Design review of a nanobody against a bacterial HigA family antidote protein

Target sequence: MNLLDYLNWLDANREAFPVKRATKPIPKHPGRVLREEFIDKLGMSQSDLARKLDCRFAKINEILNEKRAITPEFAIQLEALLGLPAETWVSLQAEYDLWRARQRAAG

Starting nanobody sequence: QVQLQESGGGLVQAGGSLRLSCAASGGNFEVYDMGWFRQAPGKEREFVAASRRSDGRTYYADSVRGRFTISRDNAKNTVYLEMNSLKPEDTAVYYCAALIIIFLSGDWGLRREFWGQGTQVTVSS

This is the structural model for those sequences.
Amino acid sequence: MNLLDYLNWLDANREAFPVKRATKPIPKHPGRVLREEFIDKLGMSQSDLARKLDCRFAKINEILNEKRAITPEFAIQLEALLGLPAETWVSLQAEYDLWRARQRAAG
Amino acid sequence: QVQLQESGGGLVQAGGSLRLSCAASGGNFEVYDMGWFRQAPGKEREFVAASRRSDGRTYYADSVRGRFTISRDNAKNTVYLEMNSLKPEDTAVYYCAALIIIFLSGDWGLRREFWGQGTQVTVSS
Repeated sequence: MNLLDYLNWLDANREAFPVKRATKPIPKHPGRVLREEFIDKLGMSQSDLARKLDCRFAKINEILNEKRAITPEFAIQLEALLGLPAETWVSLQAEYDLWRARQRAAG
Repeated sequence: QVQLQESGGGLVQAGGSLRLSCAASGGNFEVYDMGWFRQAPGKEREFVAASRRSDGRTYYADSVRGRFTISRDNAKNTVYLEMNSLKPEDTAVYYCAALIIIFLSGDWGLRREFWGQGTQVTVSS
């Protein structure tokens, strides 16, 4: 079994959210990614996250409810806490912001 | 970001045992699937064992099932591979990997992989 076969086997044996190779439709807000893929899976409360990041609860609540952007400074904090590179968080936010801007222009 | 360092490799006689360690730093270890892979000279890197991020459920290649045990110590950010009843065919460089799949929209996601440098295991007859 090579690496690609293992990654596909792992996806087929994961229960929650199988990954599919598809076109990239509507980008998720990175706060939703943070909530669904990290915070919920760790069983961490919003209060716990606020303490770990030395942030006000309101900031954390707004990010996780998709009301506040993830800034580069916050992305660096997430990298230190979670290990996912800050560049990934920034890219997710930029993709979401661009999609939102295009929706406003169309509408 | 996640950084991984393997240790515990070496030379052992057939039938013997070794325990490999993989120390993780640079993040919260619990959010990653952790796996061991191996590569013998002239062969493709192959799956050995994995521990799932959500509940720690373990998975093994058929060739090692019943002989190898993967475990985690989240307090130490360390993953272990206990290898028993070793055979010359187990000779390889063993790699630790941390893997995460991020769901971005319904049916597609992003994969991230972090790899250690590898540790040599040699099983003599």

The target was a HigA family addiction module antidote protein, or possibly one domain of it. All structures here were computed models, and all binding outcomes were predictions drawn from them rather than measurements. Residues are numbered sequentially along each chain, not by an antibody scheme.

The site had several parts. The nanobody's framework, helped by CDR2, lay against the target's N-terminal helix at Leu3, Tyr6 and Trp9. CDR1 met target Phe38, Leu42 and the backbone from Leu81 to Leu84, while CDR2 also reached Glu37 and Lys41. CDR3 covered target Val33, Phe38 and Leu84 and ran along the loop from Pro25 to Lys28. Each mutant was made from the current lead and compared with it, beginning with the starting design.

1. Incorporating V31I in CDR1 was predicted to reduce affinity. Val31 had packed against target Phe38 and Leu42, and with isoleucine there the complex could not be modeled reliably. Isoleucine is only one carbon larger, so the likely reading was a snug hydrophobic fit with little room to spare. Val31 stayed.

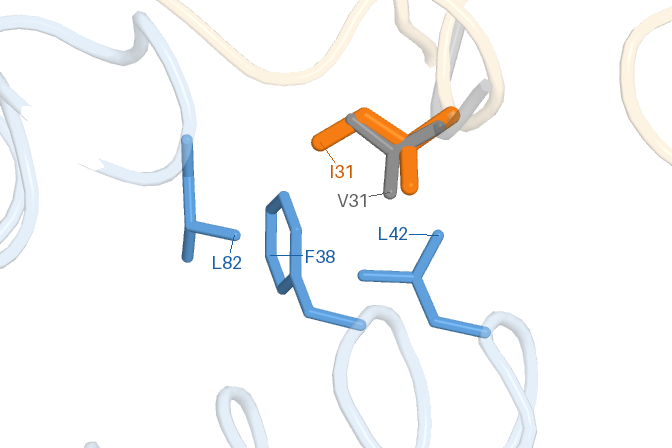
The V31I change beside target Phe38, Leu42 and Leu82, with the old side chain gray, the new one orange and target residues blue. The close-ups each come from a single predicted structure, whose polar contacts are dashed; the description keeps to bonds found in a majority of the models.

2. For this binder, E113V in CDR3 was predicted to be binding-neutral. Glu113 had rested on target Leu3 and valine did the same, while binder Ser105 lost touch with target Pro25. The contact with Leu3 apparently needed no charge, but gained nothing from a more hydrophobic side chain. The change was not kept.

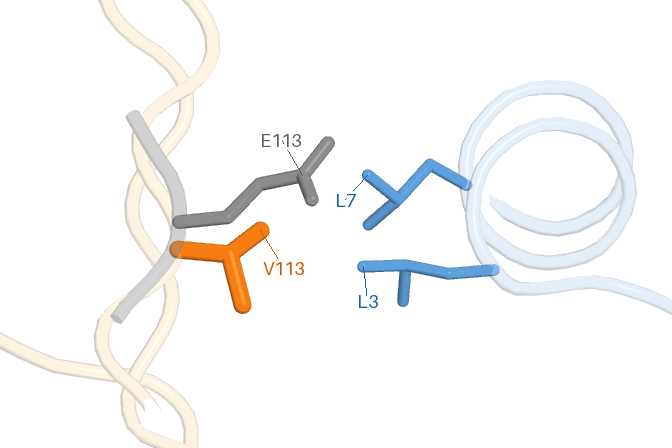
The E113V change with target Leu3 and Leu7.

3. With G26S applied in CDR1, predicted binding was maintained. Gly26 had only grazed target Glu79, Ala80 and Gly83, and serine found no consistent partner. Binder Glu30 replaced Asn28 against target Leu42, and binder Phe47 stopped packing on target Met1. These shifts seemed to balance, and the current lead was unchanged.

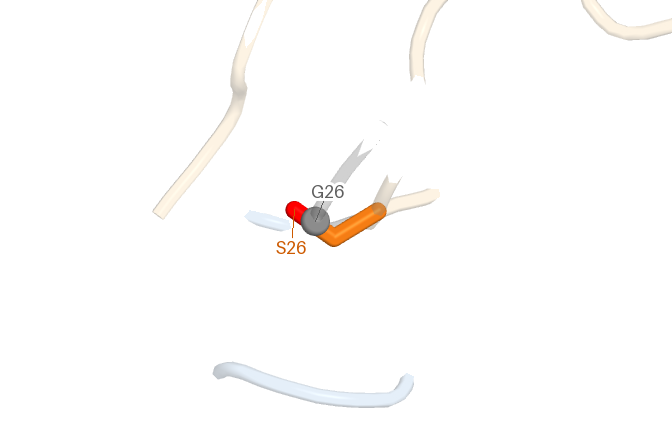
The G26S change, with no target residue close enough to be drawn.

4. The double mutant G27S/L99S was classed as affinity-reducing in the predictions, and it yielded no dependable pose. Gly27 in CDR1 had skimmed the target from Ala80 to Gly83, and Leu99 in CDR3 had packed on target Tyr6 and Leu7. Serine could have crowded the first position or left a hydrophobic surface uncovered at the second. The effects could not be separated, and both changes were dropped.

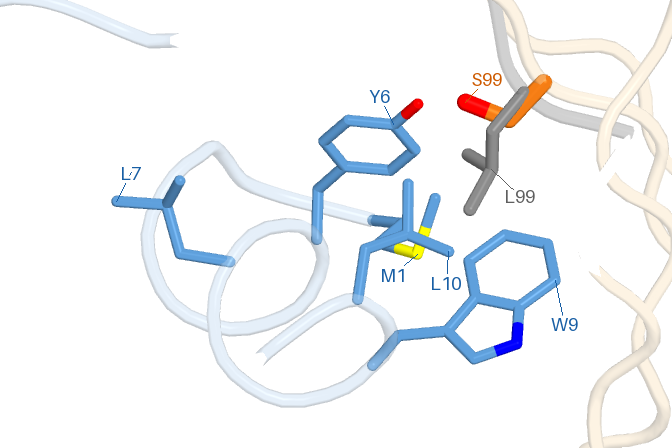
The L99S change with target Met1, Tyr6, Leu7, Trp9 and Leu10.

5. The computed verdict on W108E in CDR3 was neutral for binding. Trp108 had lain on target Pro25, whereas glutamate made no lasting contact, and binder Ile102 also slipped off target Leu84. Removing so large a ring at no clear cost suggested that its contact was peripheral. The change was not adopted.

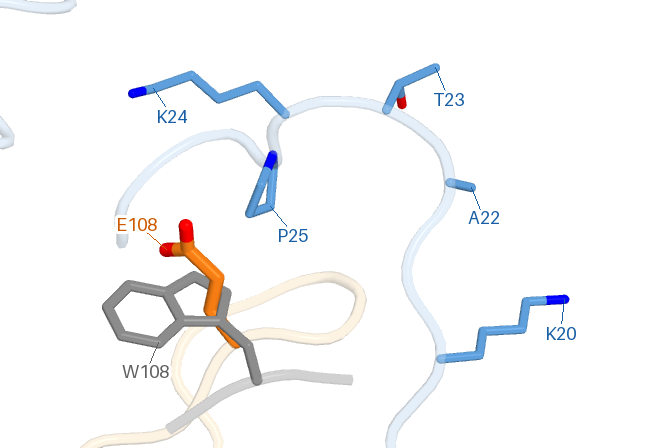
The W108E change beside the target loop at Lys20 and Ala22 to Pro25.

6. Mutant R111P in CDR3 showed essentially no change in predicted affinity. Arg111 had packed on target Leu7, hydrogen-bonded to Asn8 and formed a salt bridge with Asp11. Proline traded all this for packing on target Leu3, and binder Leu99 and Leu104 lost contact with target Leu7 and Leu92, respectively. The polar bonds may have been worth little, as is common where water competes for them. Arg111 was retained.

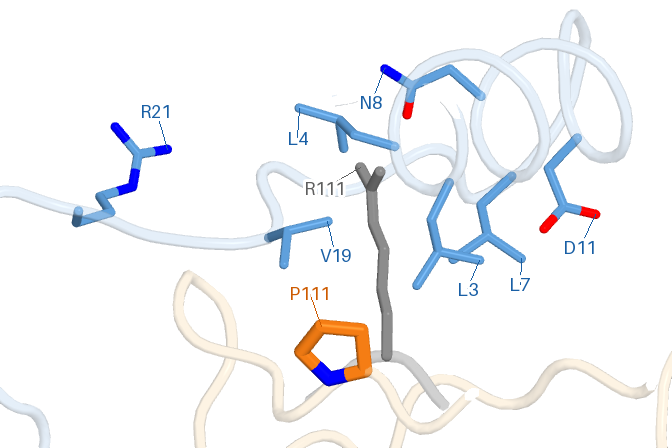
The R111P change with target residues including Leu3, Leu7, Asn8 and Asp11.

7. Incorporating R53Y/L104P was predicted to boost affinity. In CDR2, Arg53 had formed a salt bridge with target Glu37 but held its positive charge close to Lys41. Tyr53 kept the packing on Lys41 and hydrogen-bonded to its backbone, without the like-charge pairing. In CDR3, Pro104 preserved leucine's backbone hydrogen bond with target Lys28 and its packing on Leu92, perhaps while stiffening the loop. Binder Glu30, Ser105 and Trp108 gained contacts, while Gln1 and Asn28 lost some. This mutant alone could not apportion the credit, and both changes entered the current lead.

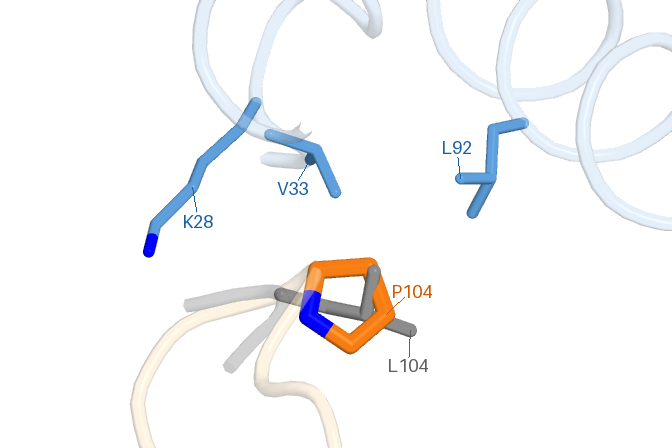
The L104P change with target Lys28, Val33 and Leu92.

8. For this binder, R52G/S105N was predicted to hinder binding severely, and no credible complex emerged. Arg52 in CDR2 had only brushed target Leu10, Asn13 and Arg14. Ser105 in CDR3 had packed on target Lys24 and hydrogen-bonded to the backbone of Pro25. Glycine may have loosened CDR2, or asparagine may have fitted poorly against the target loop. Neither could be singled out, and neither was kept.

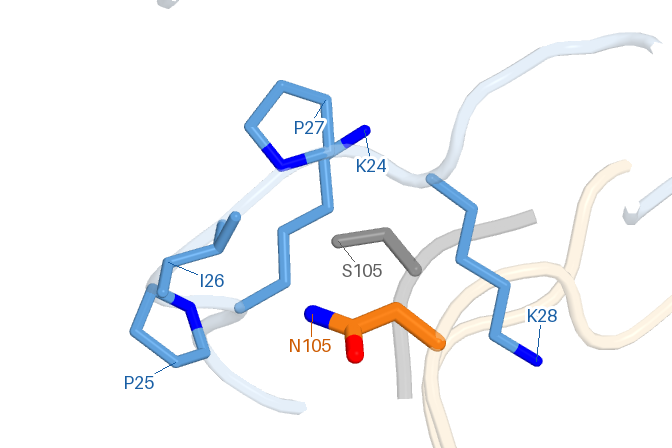
The S105N change beside the target loop from Lys24 to Lys28.

9. With R52E applied, predicted binding was reduced. Glutamate turned the arginine's marginal contact into a salt bridge with target Arg14, while binder Trp108 came away from target Thr23 and Lys24. These contacts did not clearly explain the loss, since Trp108 had earlier seemed dispensable. Arg52 may have helped to shape the binder itself, and it stayed.

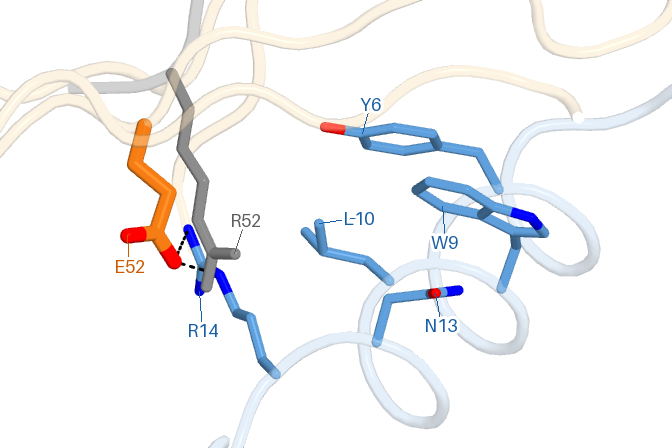
The R52E change with target Tyr6, Trp9, Leu10, Asn13 and Arg14.

10. The predictions classed G26L/F103P as affinity-reducing. Leu26 in CDR1 merely grazed target Ala80. In CDR3, Phe103 had packed on target Phe17 and made backbone hydrogen bonds to Lys28 and Glu37, whereas Pro103 only packed on Phe17 and Glu37. The pose shifted, and despite some new packing elsewhere, binder Pro104 lost its hold on target Lys28 and Leu92, and Ser105 its bond to target Pro25. Proline's lack of a backbone NH was a plausible cause, though Leu26 could not be excluded. Both changes were discarded.

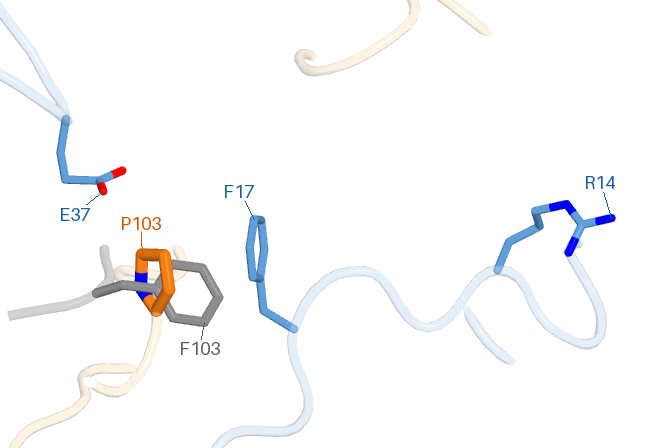
The F103P change with target Arg14, Phe17 and Glu37.

11. The computed verdict on L110Y in CDR3 was strongly destabilizing for binding. Leu110 had made only slight contact with target Thr88, yet the tyrosine mutant had no reliable pose. So small a contact did not account for the result. The larger ring may have crowded the target helix or disturbed the fold of CDR3, and Leu110 remained.

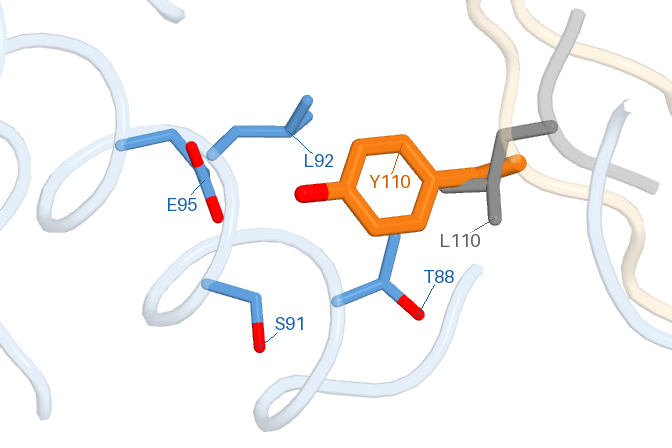
The L110Y change with target Thr88, Ser91, Leu92 and Glu95.

12. Mutant I101W in CDR3 showed a loss in predicted affinity. Ile101 had scarcely reached target Glu37, while tryptophan packed on Leu10 and Phe17, and binder Glu44 gained a hydrogen bond to target Asn2. However, binder Phe103, Ser105 and Trp108 lost contacts with target Glu37, Pro25 and Thr23, respectively. Accommodating the bulky ring may have strained the loop by more than the new packing repaid. Ile101 was kept.

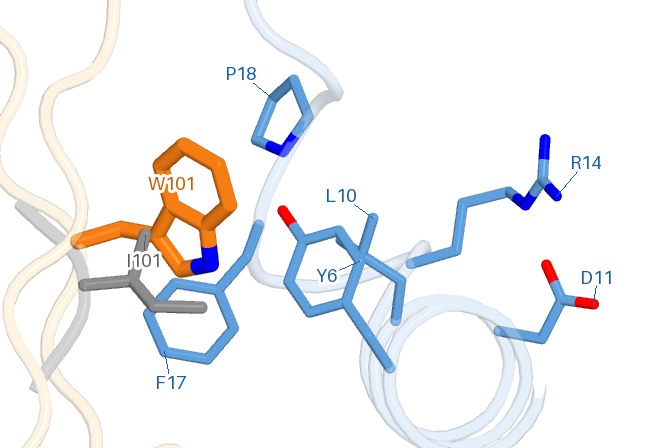
The I101W change with target residues including Tyr6, Leu10, Arg14 and Phe17.

13. Incorporating G106D in CDR3 was predicted to raise affinity. Gly106 had hovered near target Pro25 and Ile26, and aspartate reached Arg32 to form a salt bridge, the likely source of the gain. Binder Phe47 and Ile102 also gained packing on target Tyr6 and Leu84, respectively. The same Phe103, Ser105 and Trp108 contacts disappeared as with I101W, so they were probably not decisive in either case. This mutant became the current lead.

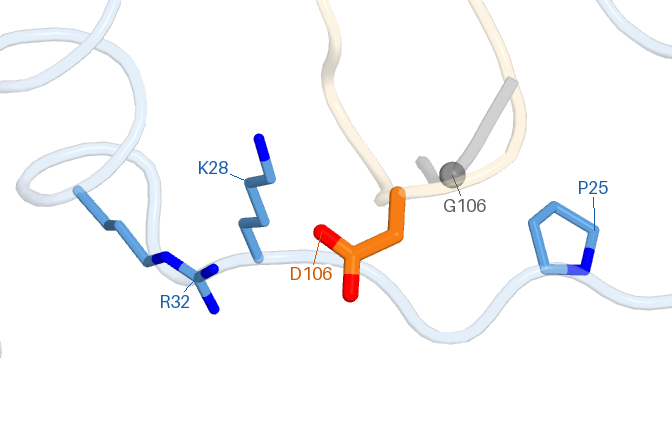
The G106D change with target Pro25, Lys28 and Arg32.

14. For this binder, I102K in CDR3 was predicted to hinder binding greatly, leaving no trustworthy pose. Ile102 had nestled among target Val33, Glu37, Phe38 and Leu84. Lysine would have carried a charge into this mostly hydrophobic patch, at a cost in lost hydration that Glu37 presumably could not offset. Ile102 stayed.

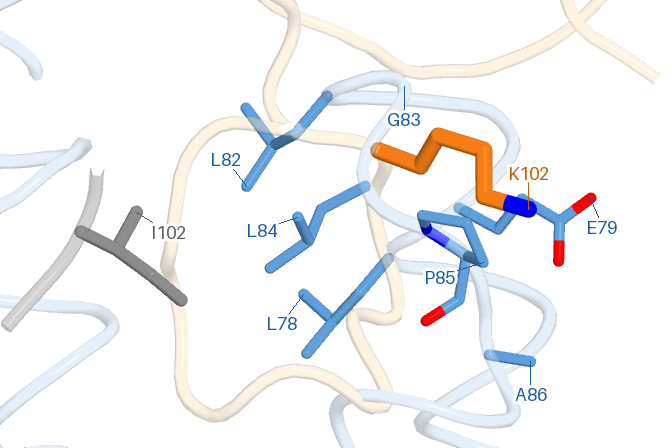
The I102K change, laid onto the earlier design's pose, with target Leu78, Glu79 and Leu82 to Ala86.

15. With G26S applied to the current lead, predicted binding was enhanced. Ser26 itself only grazed target Ala80, but binder Gly27 gained a backbone-to-backbone hydrogen bond with that residue, and binder Tyr32 packed on target Phe38. The effect appeared indirect, perhaps a settling of CDR1 once a flexible glycine was replaced. The same change had been neutral in the starting design, so its value seemed to depend on the changes made since. It was carried forward.

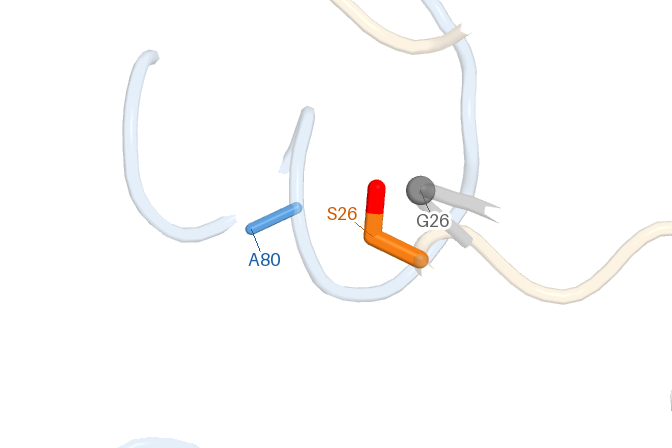
The G26S change with target Ala80.

16. The reversion Y53R in CDR2 was classed as strongly affinity-reducing in the predictions. Arginine gave up tyrosine's packing and backbone hydrogen bond at target Lys41, bonded instead to the backbone of Glu37, and again brought like charges together. Binder Val2 gained a backbone bond with target Gly83, but CDR1 lost contacts with target Leu81, Lys41 and Phe38. Made alone, this change showed that Tyr53 mattered in the model, probably by lying along the lysine without repelling it. Tyr53 was retained.

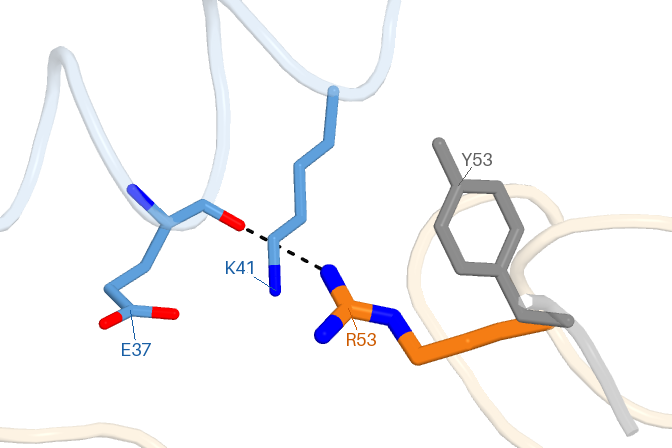
The Y53R change with target Glu37 and Lys41.

The best design overall was that of mutant 15, carrying G26S/R53Y/L104P/G106D. It was predicted to bind far better than the start, and its interface was modeled with confidence.

Final nanobody sequence: QVQLQESGGGLVQAGGSLRLSCAASSGNFEVYDMGWFRQAPGKEREFVAASRYSDGRTYYADSVRGRFTISRDNAKNTVYLEMNSLKPEDTAVYYCAALIIIFPSDDWGLRREFWGQGTQVTVSS

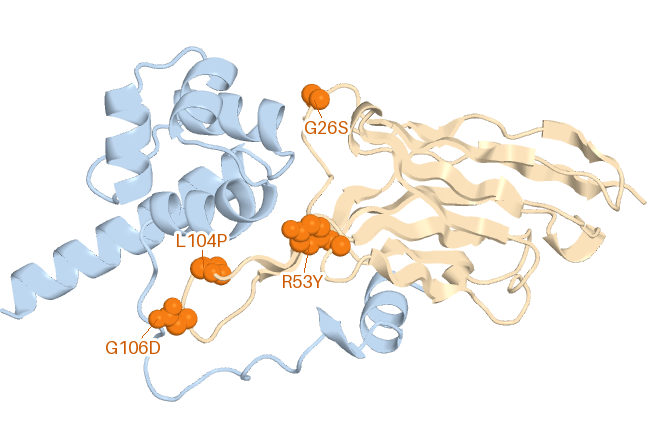
The whole final complex, with the target pale blue, the binder pale orange and the side chains that differ from the start as orange spheres.

The predictions favored a hydrophobic center with closely fitted side chains: binder Val31, Tyr32, Ile100 and Ile102 around target Phe38, with Val31 extending to Leu42 and Ile102 to Val33 and Leu84. Beside it, they favored an uncharged aromatic at binder position 53 against target Lys41, an acid at 106 facing target Arg32, and, in the improved background, serine at 26.

The final model also held backbone hydrogen bonds from binder Gly27 and Asn28 to target Ala80 and Leu81, and from Phe103 and Pro104 to target Lys28, although Pro104 was never tested alone. Binder Phe37, Phe47, Tyr59 and Trp115 covered the target's N-terminal helix with aromatic rings, none of which was varied. Positions 108, 111 and 113 tolerated very different side chains in the starting design without improving it.

The predictions argued against a positive charge at binder position 53 or 102, extra bulk at 31, 101 or 110, and glutamate at 52. Proline at 103 and serine at 99 were suspect, but appeared only in double mutants. A new salt bridge or a larger packing surface did not by itself ensure better predicted binding.